Target: YchJ family protein from Corallincola

Target sequence: MDNTSVSCPCGSSNAYSECCGVYHCGQALAPTCEALMRSRFCAFVKHDGNYLYATHHPDFRGTDTAADFVASARETQWLRLQVLASQGGALDNDGWVRFKAWFMQQGKVYVHEEHSQFTRLEQRWVYTQGDFAPAAVVNMGRNDPCLCGSGKKFKKCCG

Starting binder sequence: NREIDEQVTSLAVLTPFIGLDGLEKLADEMAVDPELAAKWMKPEHAPEVIERVRQIIRRLRAQR

Predicted structure:
Amino acid sequence: MDNTSVSCPCGSSNAYSECCGVYHCGQALAPTCEALMRSRFCAFVKHDGNYLYATHHPDFRGTDTAADFVASARETQWLRLQVLASQGGALDNDGWVRFKAWFMQQGKVYVHEEHSQFTRLEQRWVYTQGDFAPAAVVNMGRNDPCLCGSGKKFKKCCG
Amino acid sequence: NREIDEQVTSLAVLTPFIGLDGLEKLADEMAVDPELAAKWMKPEHAPEVIERVRQIIRRLRAQR
């Protein structure tokens, strides 16, 4: 996997290997809940269900297993993240992030909107639960720039 | 039906956030609470949307 110079899918403008990749490989823990949330979005992009399982608070996972998260992560093609607001810094124990995330299913683009809650479990931030708006269809023109940031037209990339 | 596909998608995407157990609970609650169901689907679509969500849950659990 060539991640060394690739921009992080989370939209930070930093290279993946110096951004969310640091958290995915276990070199460091996400210092804020926004960093944790961005790292989970990158895990959605990469279909890393084990990371999603490990960063979901155990009390909020029900009876779902890591294998369930792996299977679920592979169902959706995530394209873009936009963080709207957040709270939960390095010295806090609770936090939240409001965001939009675009995904593709069966040739259609949708936008997911969530107000996500996070807490610090011992030394690490984890996702607990969210408030969700129903995902809405986004009308993409075939010649629009692709949301994934490739620089190609939508019809020639993800379309 | 294009609208049914979109309604199912808006629910199925929740799986990695609330888990398969969470999605199943939501489906069961929507089956008996029309006001809750109306947030996610048109009333006339509810039997099919809920059944398709349950089929997705069964498929994903079988992949364990």
């Amino acid at each position: 996997m060539d991640n060394t110079s690739v921009s992080c899918p989370c939209g930070s403008s930093n290279a993946y290997s110096e951004c969310c990749g640091v958290y995915h490989c276990g070199q460091a823990l996400a210092p804020t809940c926004e960093a944790l949330m961005r790292s989970r979005f990158c895990a959605f992009v990469k279909h890393d269900g084990n990371y999603l399982y490990a960063t979901h608070h155990p009390d909020f996972r029900g009876t779902d297993t890591a294998a369930d998260f792996v299977a679920s992560a592979r169902e959706t093609q995530w394209l873009r993240l936009q963080v709207l607001a957040s709270q939960g810094g390095a010295l806090d124990n609770d936090g939240w992030v409001r965001f939009k995330a675009w995904f593709m299913q069966q040739g259609k683009v949708y936008v997911h909107e969530e107000h996500s809650q996070f807490t610090r479990l011992e030394q690490r931030w984890v996702y607990t639960q969210g408030d969700f708006a129903p995902a809405a269809v986004v009308n993409m023109g075939r010649n629009d720039p692709c949301l994934c940031g490739s620089g190609k037209k939508f019809k020639k990339c993800c379309g | 039906n294009r609208e049914i596909d979109e309604q199912v998608t808006s629910l199925a995407v929740l799986t990695p956030f609330i888990g398969l157990d969470g999605l199943e609970k939501l489906a069961d609650e929507m089956a008996v609470d029309p006001e809750l169901a109306a947030k996610w689907m048109k009333p006339e679509h509810a039997p099919e949307v809920i059944e398709r969500v349950r089929q997705i849950i069964r498929r994903l659990r079988a992949q364990r």

Every structure and every effect on binding described here was estimated by computation, not measured.

## Step 1: Asp5Asn/Phe17Trp

The call for Asp5Asn/Phe17Trp was that predicted binding went down. In binder helix 1, Phe17 had sat among target Phe44, Trp78, His112, Glu114, Tyr127 and Phe132. Tryptophan reached target Phe99 but lost Tyr127, perhaps fitting this largely aromatic pocket less well. Asn5 gave up a marginal contact with target Gln106.

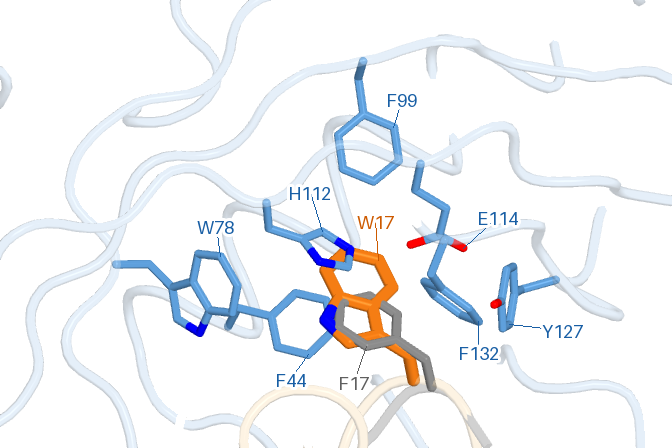
Phe17Trp, with the old side chain gray, the new one orange, and target residues including Phe44, Trp78 and Phe99 blue. These views use one predicted model apiece and draw its polar contacts as dashes; the text counts only contacts that most of the models share.

## Step 2: Arg2Glu/Thr9Ile

Arg2Glu/Thr9Ile was predicted to leave the binder holding the target more tightly. In helix 1, Glu2 replaced a like-charge encounter with target Lys108 by a salt bridge. Ile9 kept threonine's target neighbors, Phe103, Gln105 and Tyr110, and plausibly suited the aromatic rings better. Both edits were carried forward, their contributions unresolved.

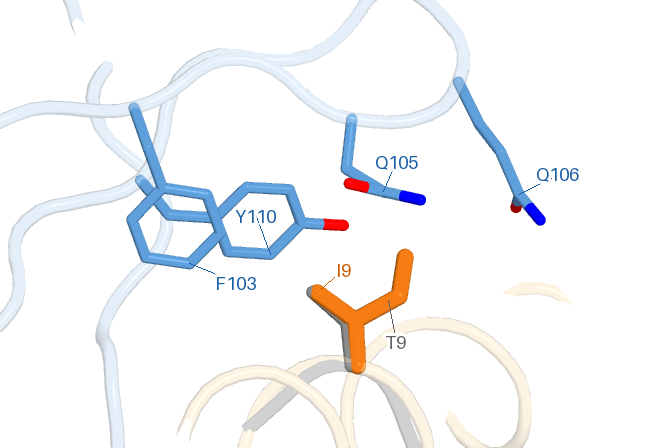
Thr9Ile beside target Phe103, Gln105, Gln106 and Tyr110.

## Step 3: Asp5Gln/Asp21Ser/Trp40Leu

With Asp5Gln/Asp21Ser/Trp40Leu in place, modelled binding was worse than for the parent sequence. Gln5 gained a hydrogen bond to target Gln106, and Ser21 in helix 2 bonded to target Asp64. However, the smaller Leu40 in helix 3 lost target Ala133, and binder Phe17 and Ile18 both lost target Phe132. Lost packing may have outweighed the new bonds.

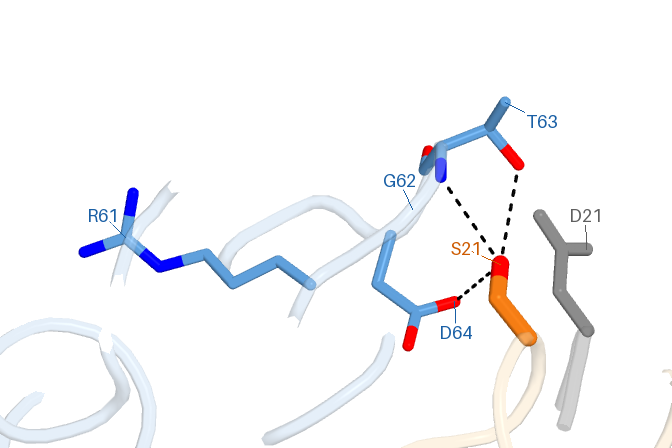
Asp21Ser beside target Gly62, Thr63 and Asp64.

## Step 4: Thr15Ala/Ile18Met/Arg64Lys

With Thr15Ala/Ile18Met/Arg64Lys, affinity was expected to increase. Ala15 eased away from target Ser72 while neighboring binder Pro16 settled against it, and flexible Met18 kept isoleucine's contact with target Phe132. At the binder's C-terminus, Lys64 retained the salt bridge to target Asp68, lost the one to Asp64 and met Ala67. No single contact explained the gain, and all three edits were kept.

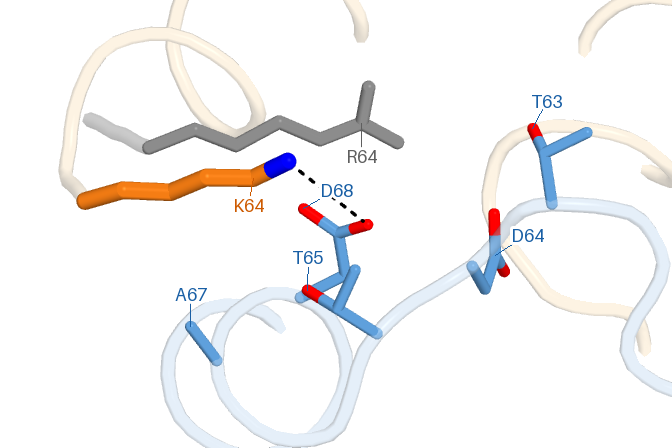
Arg64Lys near target Asp64, Ala67 and Asp68.

## Step 5: Glu2Gly/Leu20Glu

In terms of predicted binding, Glu2Gly/Leu20Glu was a large setback from the parent sequence. Gly2 lost the salt bridge to target Lys108. In helix 2, Leu20 had rested against target Asp68, and glutamate there brought a negative charge close to both Asp68 and Asp64, making repulsion a likely contributor.

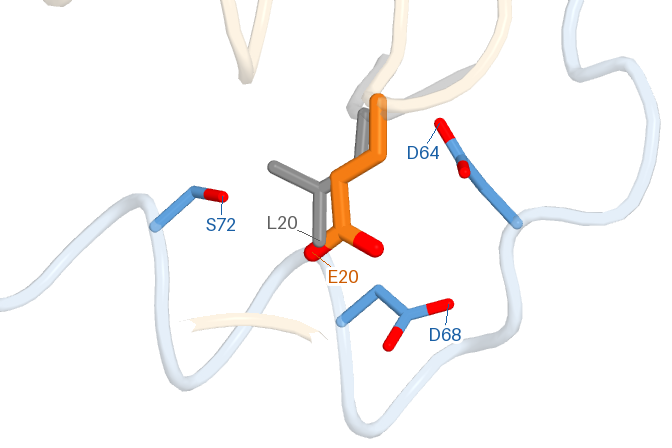
Leu20Glu beside target Asp64, Asp68 and Ser72.

## Step 6: Phe17Tyr/Leu20Lys

For Phe17Tyr/Leu20Lys, the computed verdict was sharply reduced binding. The variant could not be placed reliably, so its contacts were unknown. Tyrosine's hydroxyl may have been hard to bury in the pocket Phe17 had filled, but an effect of Lys20 could not be excluded.

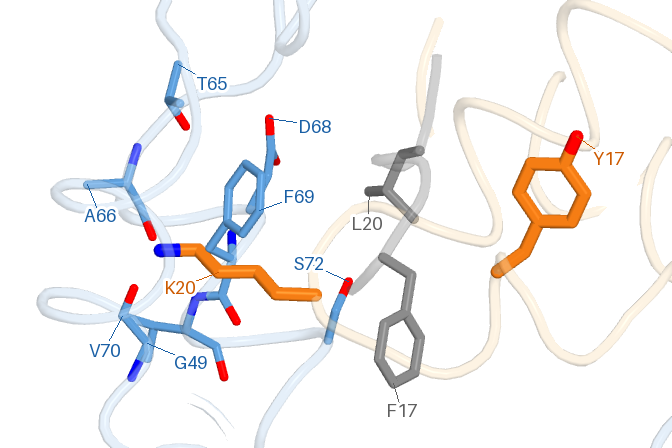
Phe17Tyr/Leu20Lys laid onto the parent sequence's pose, with target residues including Asp68, Phe69 and Ser72.

## Step 7: Glu2Arg/Ile9Val/Pro16Asn/Lys64Arg

By prediction, Glu2Arg/Ile9Val/Pro16Asn/Lys64Arg left binding about as tight as before, and the parent sequence was retained. Val9 and Asn16 kept their predecessors' target neighbors, and Arg64 still paired with target Asp68. Arg2 forfeited the salt bridge to target Lys108, suggesting that this bridge was dispensable or that the other edits compensated.

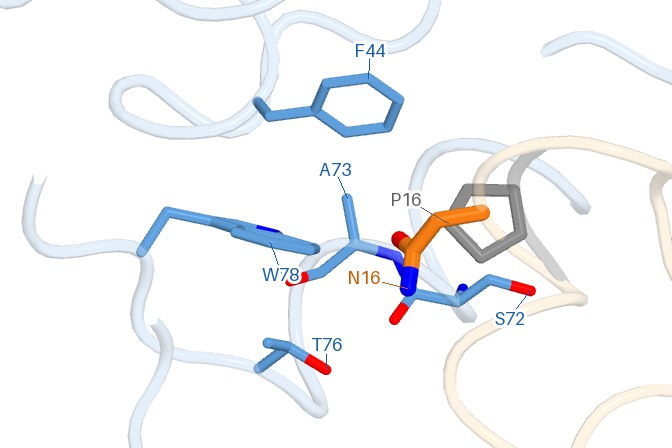
Pro16Asn among target Phe44, Ser72, Thr76 and Trp78.

## Step 8: Phe17Asp/Gly19Pro

With Phe17Asp/Gly19Pro in place, the target was predicted to be engaged far more weakly than by the parent sequence. No dependable binding geometry emerged. Aspartate offered a short, charged group to a pocket that had held an aromatic ring. Proline may also have strained the binder loop where Gly19 had grazed target Asp64.

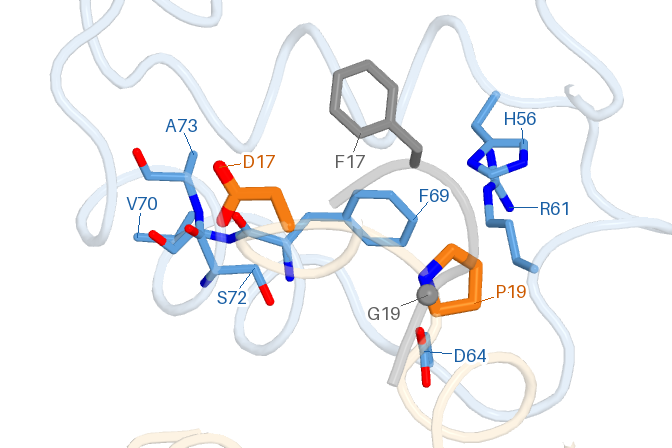
Phe17Asp/Gly19Pro overlaid on the parent sequence's pose, with target residues including Asp64, Phe69 and Ser72.

## Step 9: Leu14Tyr/Met18Ile/Leu60Val/Arg61Val

After Leu14Tyr/Met18Ile/Leu60Val/Arg61Val, affinity was expected to fall steeply. Binder Leu14 and Met18 had both leaned on target Phe132, while in helix 4 Leu60 had met target Ala71 and Glu75, and Arg61 had brushed Asp68. Tyrosine might have crowded the Phe132 patch, but the variant's placement was too uncertain to identify a cause.

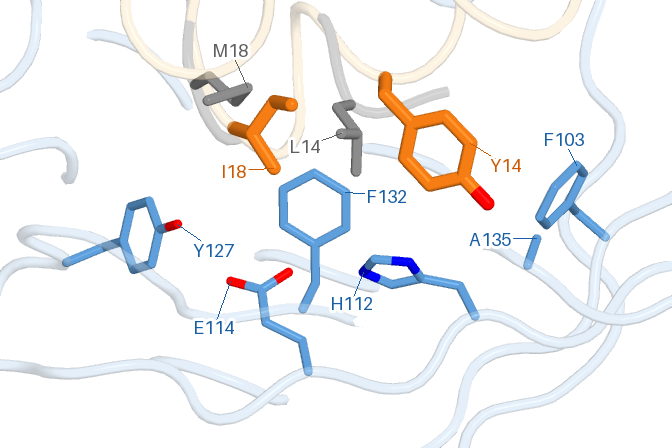
Leu14Tyr/Met18Ile near target Phe103, His112 and Phe132.

## Step 10: Ser10Ala/Pro16Gln/Ile56Phe/Lys64Arg

In terms of modelled binding, Ser10Ala/Pro16Gln/Ile56Phe/Lys64Arg improved on the parent sequence, and all four edits were carried forward. Gln16 in helix 1 kept proline's contacts with target Phe44 and Ser72, reached Ala73, and hydrogen-bonded to Thr76 and Trp78, which the shorter asparagine had not done. That was a plausible, though not isolated, source of the gain. Ala10 stayed against target Ala135, Phe56 in helix 4 skimmed target Ser72, and Arg64 recovered its salt bridge to target Asp64.

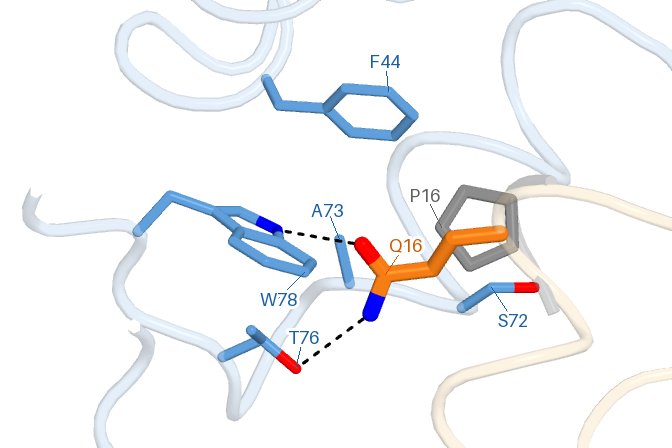
Pro16Gln among target Phe44, Ser72, Ala73, Thr76 and Trp78.

## Step 11: Glu2Lys/Arg64Ile

The prediction for Glu2Lys/Arg64Ile was that binding went down. Lys2 could not pair with target Lys108, and Ile64 touched target Ala67 and Asp68 without replacing arginine's salt bridges. Losing charge pairing at both ends of the binder probably accounted for the decline.

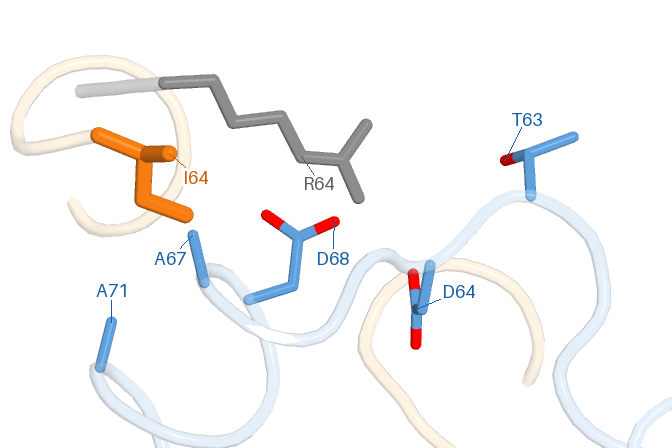
Arg64Ile near target Asp64, Ala67 and Asp68.

## Step 12: Ala15Val/Phe17Leu

Ala15Val/Phe17Leu was computed to leave the binder far less tightly bound. Leu17 kept target His112 and Phe132 but no longer reached Phe44 or Trp78, suggesting that hydrophobicity alone was insufficient in this pocket. Val15 pressed against target Ser72 while binder Gln16 lost Ser72 and Ala73, so either edit could have contributed.

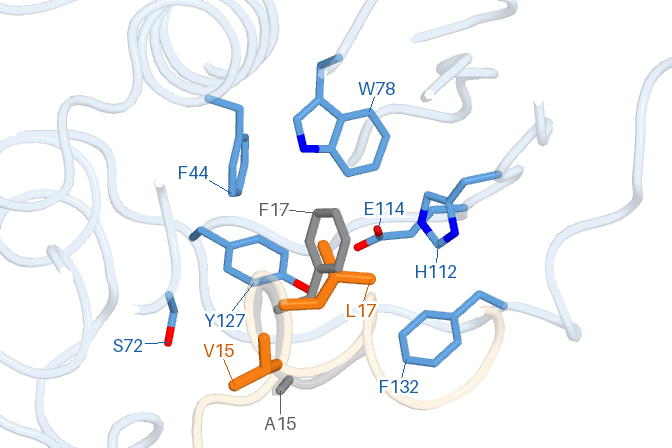
Ala15Val/Phe17Leu with target Phe44, Ser72, Trp78, His112 and Phe132.

## Step 13: Glu6Leu/Leu60Met

With Glu6Leu/Leu60Met in place, modelled engagement of the target was poorer than for the parent sequence. Leu6 in helix 1 still lay against target Tyr110 and Val137 but lacked glutamate's salt bridge to Lys108. Met60 only skimmed target Ala71 and Ser72, where leucine had nestled. Both losses may have mattered.

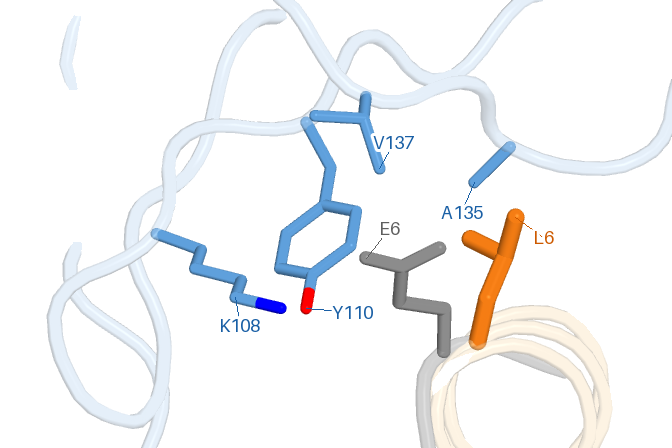
Glu6Leu beside target Lys108, Tyr110 and Val137.

## Step 14: Phe17Arg/Asp21Gln/Trp40Tyr

Given Phe17Arg/Asp21Gln/Trp40Tyr, affinity was expected to decrease. Arg17 formed a salt bridge with target Glu114, perhaps a partial compensation, but left Phe44 and Trp78 and approached the target's like-charged Arg40. Gln21 still bonded to the backbone of target Thr63. Tyr40 lost target Ala133, and adjacent binder Lys39 let go of target Phe132 and Pro134.

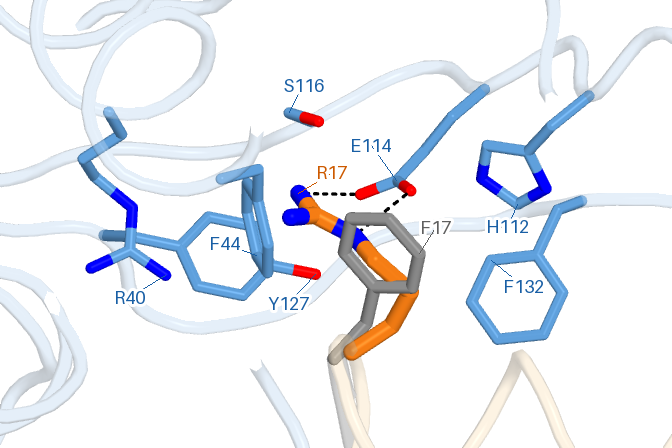
Phe17Arg among target Arg40, Glu114, Tyr127 and Phe132.

## Step 15: Glu6Lys/Phe17Trp/Asp21Ser

For predicted binding, Glu6Lys/Phe17Trp/Asp21Ser was a move backward from the parent sequence. Trp17 added a hydrogen bond to target His112 and Ser21 added one to target Asp64, but Lys6 replaced the salt bridge to target Lys108 with contact between two lysines. The charge reversal was a likely cost, though Trp17 and Ser21 had each appeared in an earlier unfavorable combination.

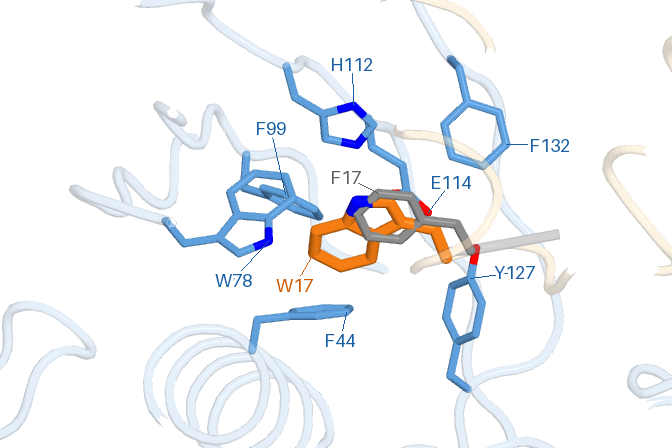
Phe17Trp among target Phe44, Trp78, Phe99, His112 and Phe132.

## Step 16: Gln16Glu/Leu60Ser

The call for Gln16Glu/Leu60Ser was a large drop in computed binding. Glu16 hydrogen-bonded to target Ser72 and Trp78 but lost Thr76 and Ala73, and its charge may have been costly beside Phe44. Small, polar Ser60 barely reached target Ala71. The binder also shifted on the target, and its Lys39 lost the hydrogen bond to the backbone of target Phe132.

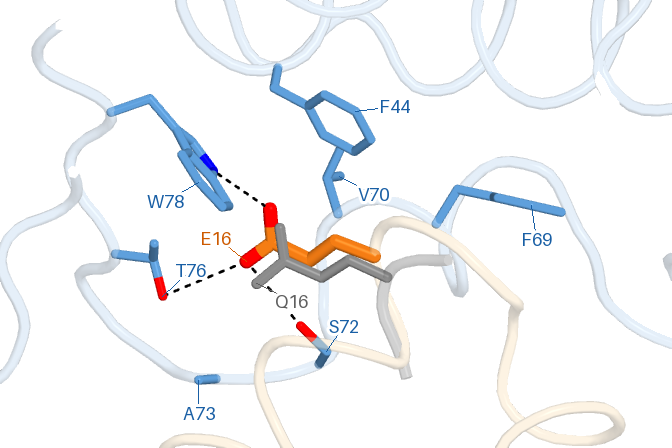
Gln16Glu among target Phe44, Ser72, Thr76 and Trp78.

## Final design

The best design came from step 10. It carried Arg2Glu/Thr9Ile/Ser10Ala/Thr15Ala/Pro16Gln/Ile18Met/Ile56Phe, with position 64 back at arginine. It was predicted to bind far better than the start, through a confidently modelled interface.

Final binder sequence: NEEIDEQVIALAVLAQFMGLDGLEKLADEMAVDPELAAKWMKPEHAPEVIERVRQFIRRLRAQR

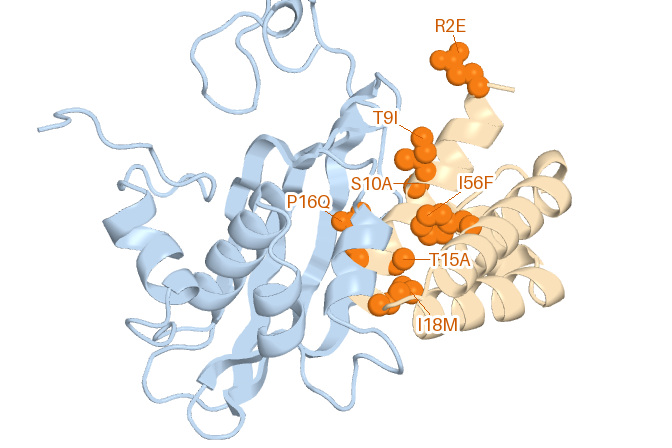
The final complex, with the target pale blue, the binder pale orange and side chains differing from the start as orange spheres.

## What the predictions favored

Because edits always came in groups, preferences at single positions remained inferences. The predictions favored an interface built on binder helix 1, with phenylalanine at 17 in the pocket formed by target Phe44, Trp78, His112 and Phe132. Beside it, they favored neutral glutamine at 16, long enough to hydrogen-bond to target Thr76 and Trp78. Nonpolar binder side chains covered the surrounding surface: Ile9 and Val13 on target Phe103, Leu14 and Met18 on Phe132, Trp40 on Ala133 and Pro134, and Leu60 on Ala71 and Ser72.

At the edges, the favored binder offered glutamate at 6, and less critically at 2, to target Lys108. It had a hydrogen-bonding aspartate at 21 for target Thr63, and arginine or lysine at 64 for target Asp68.

The changes to avoid were replacing binder Phe17, placing a charge at 20 or an acid at 16, removing the charge pairing at 6 or 64, and trading Trp40 or Leu60 for smaller or more loosely packed side chains.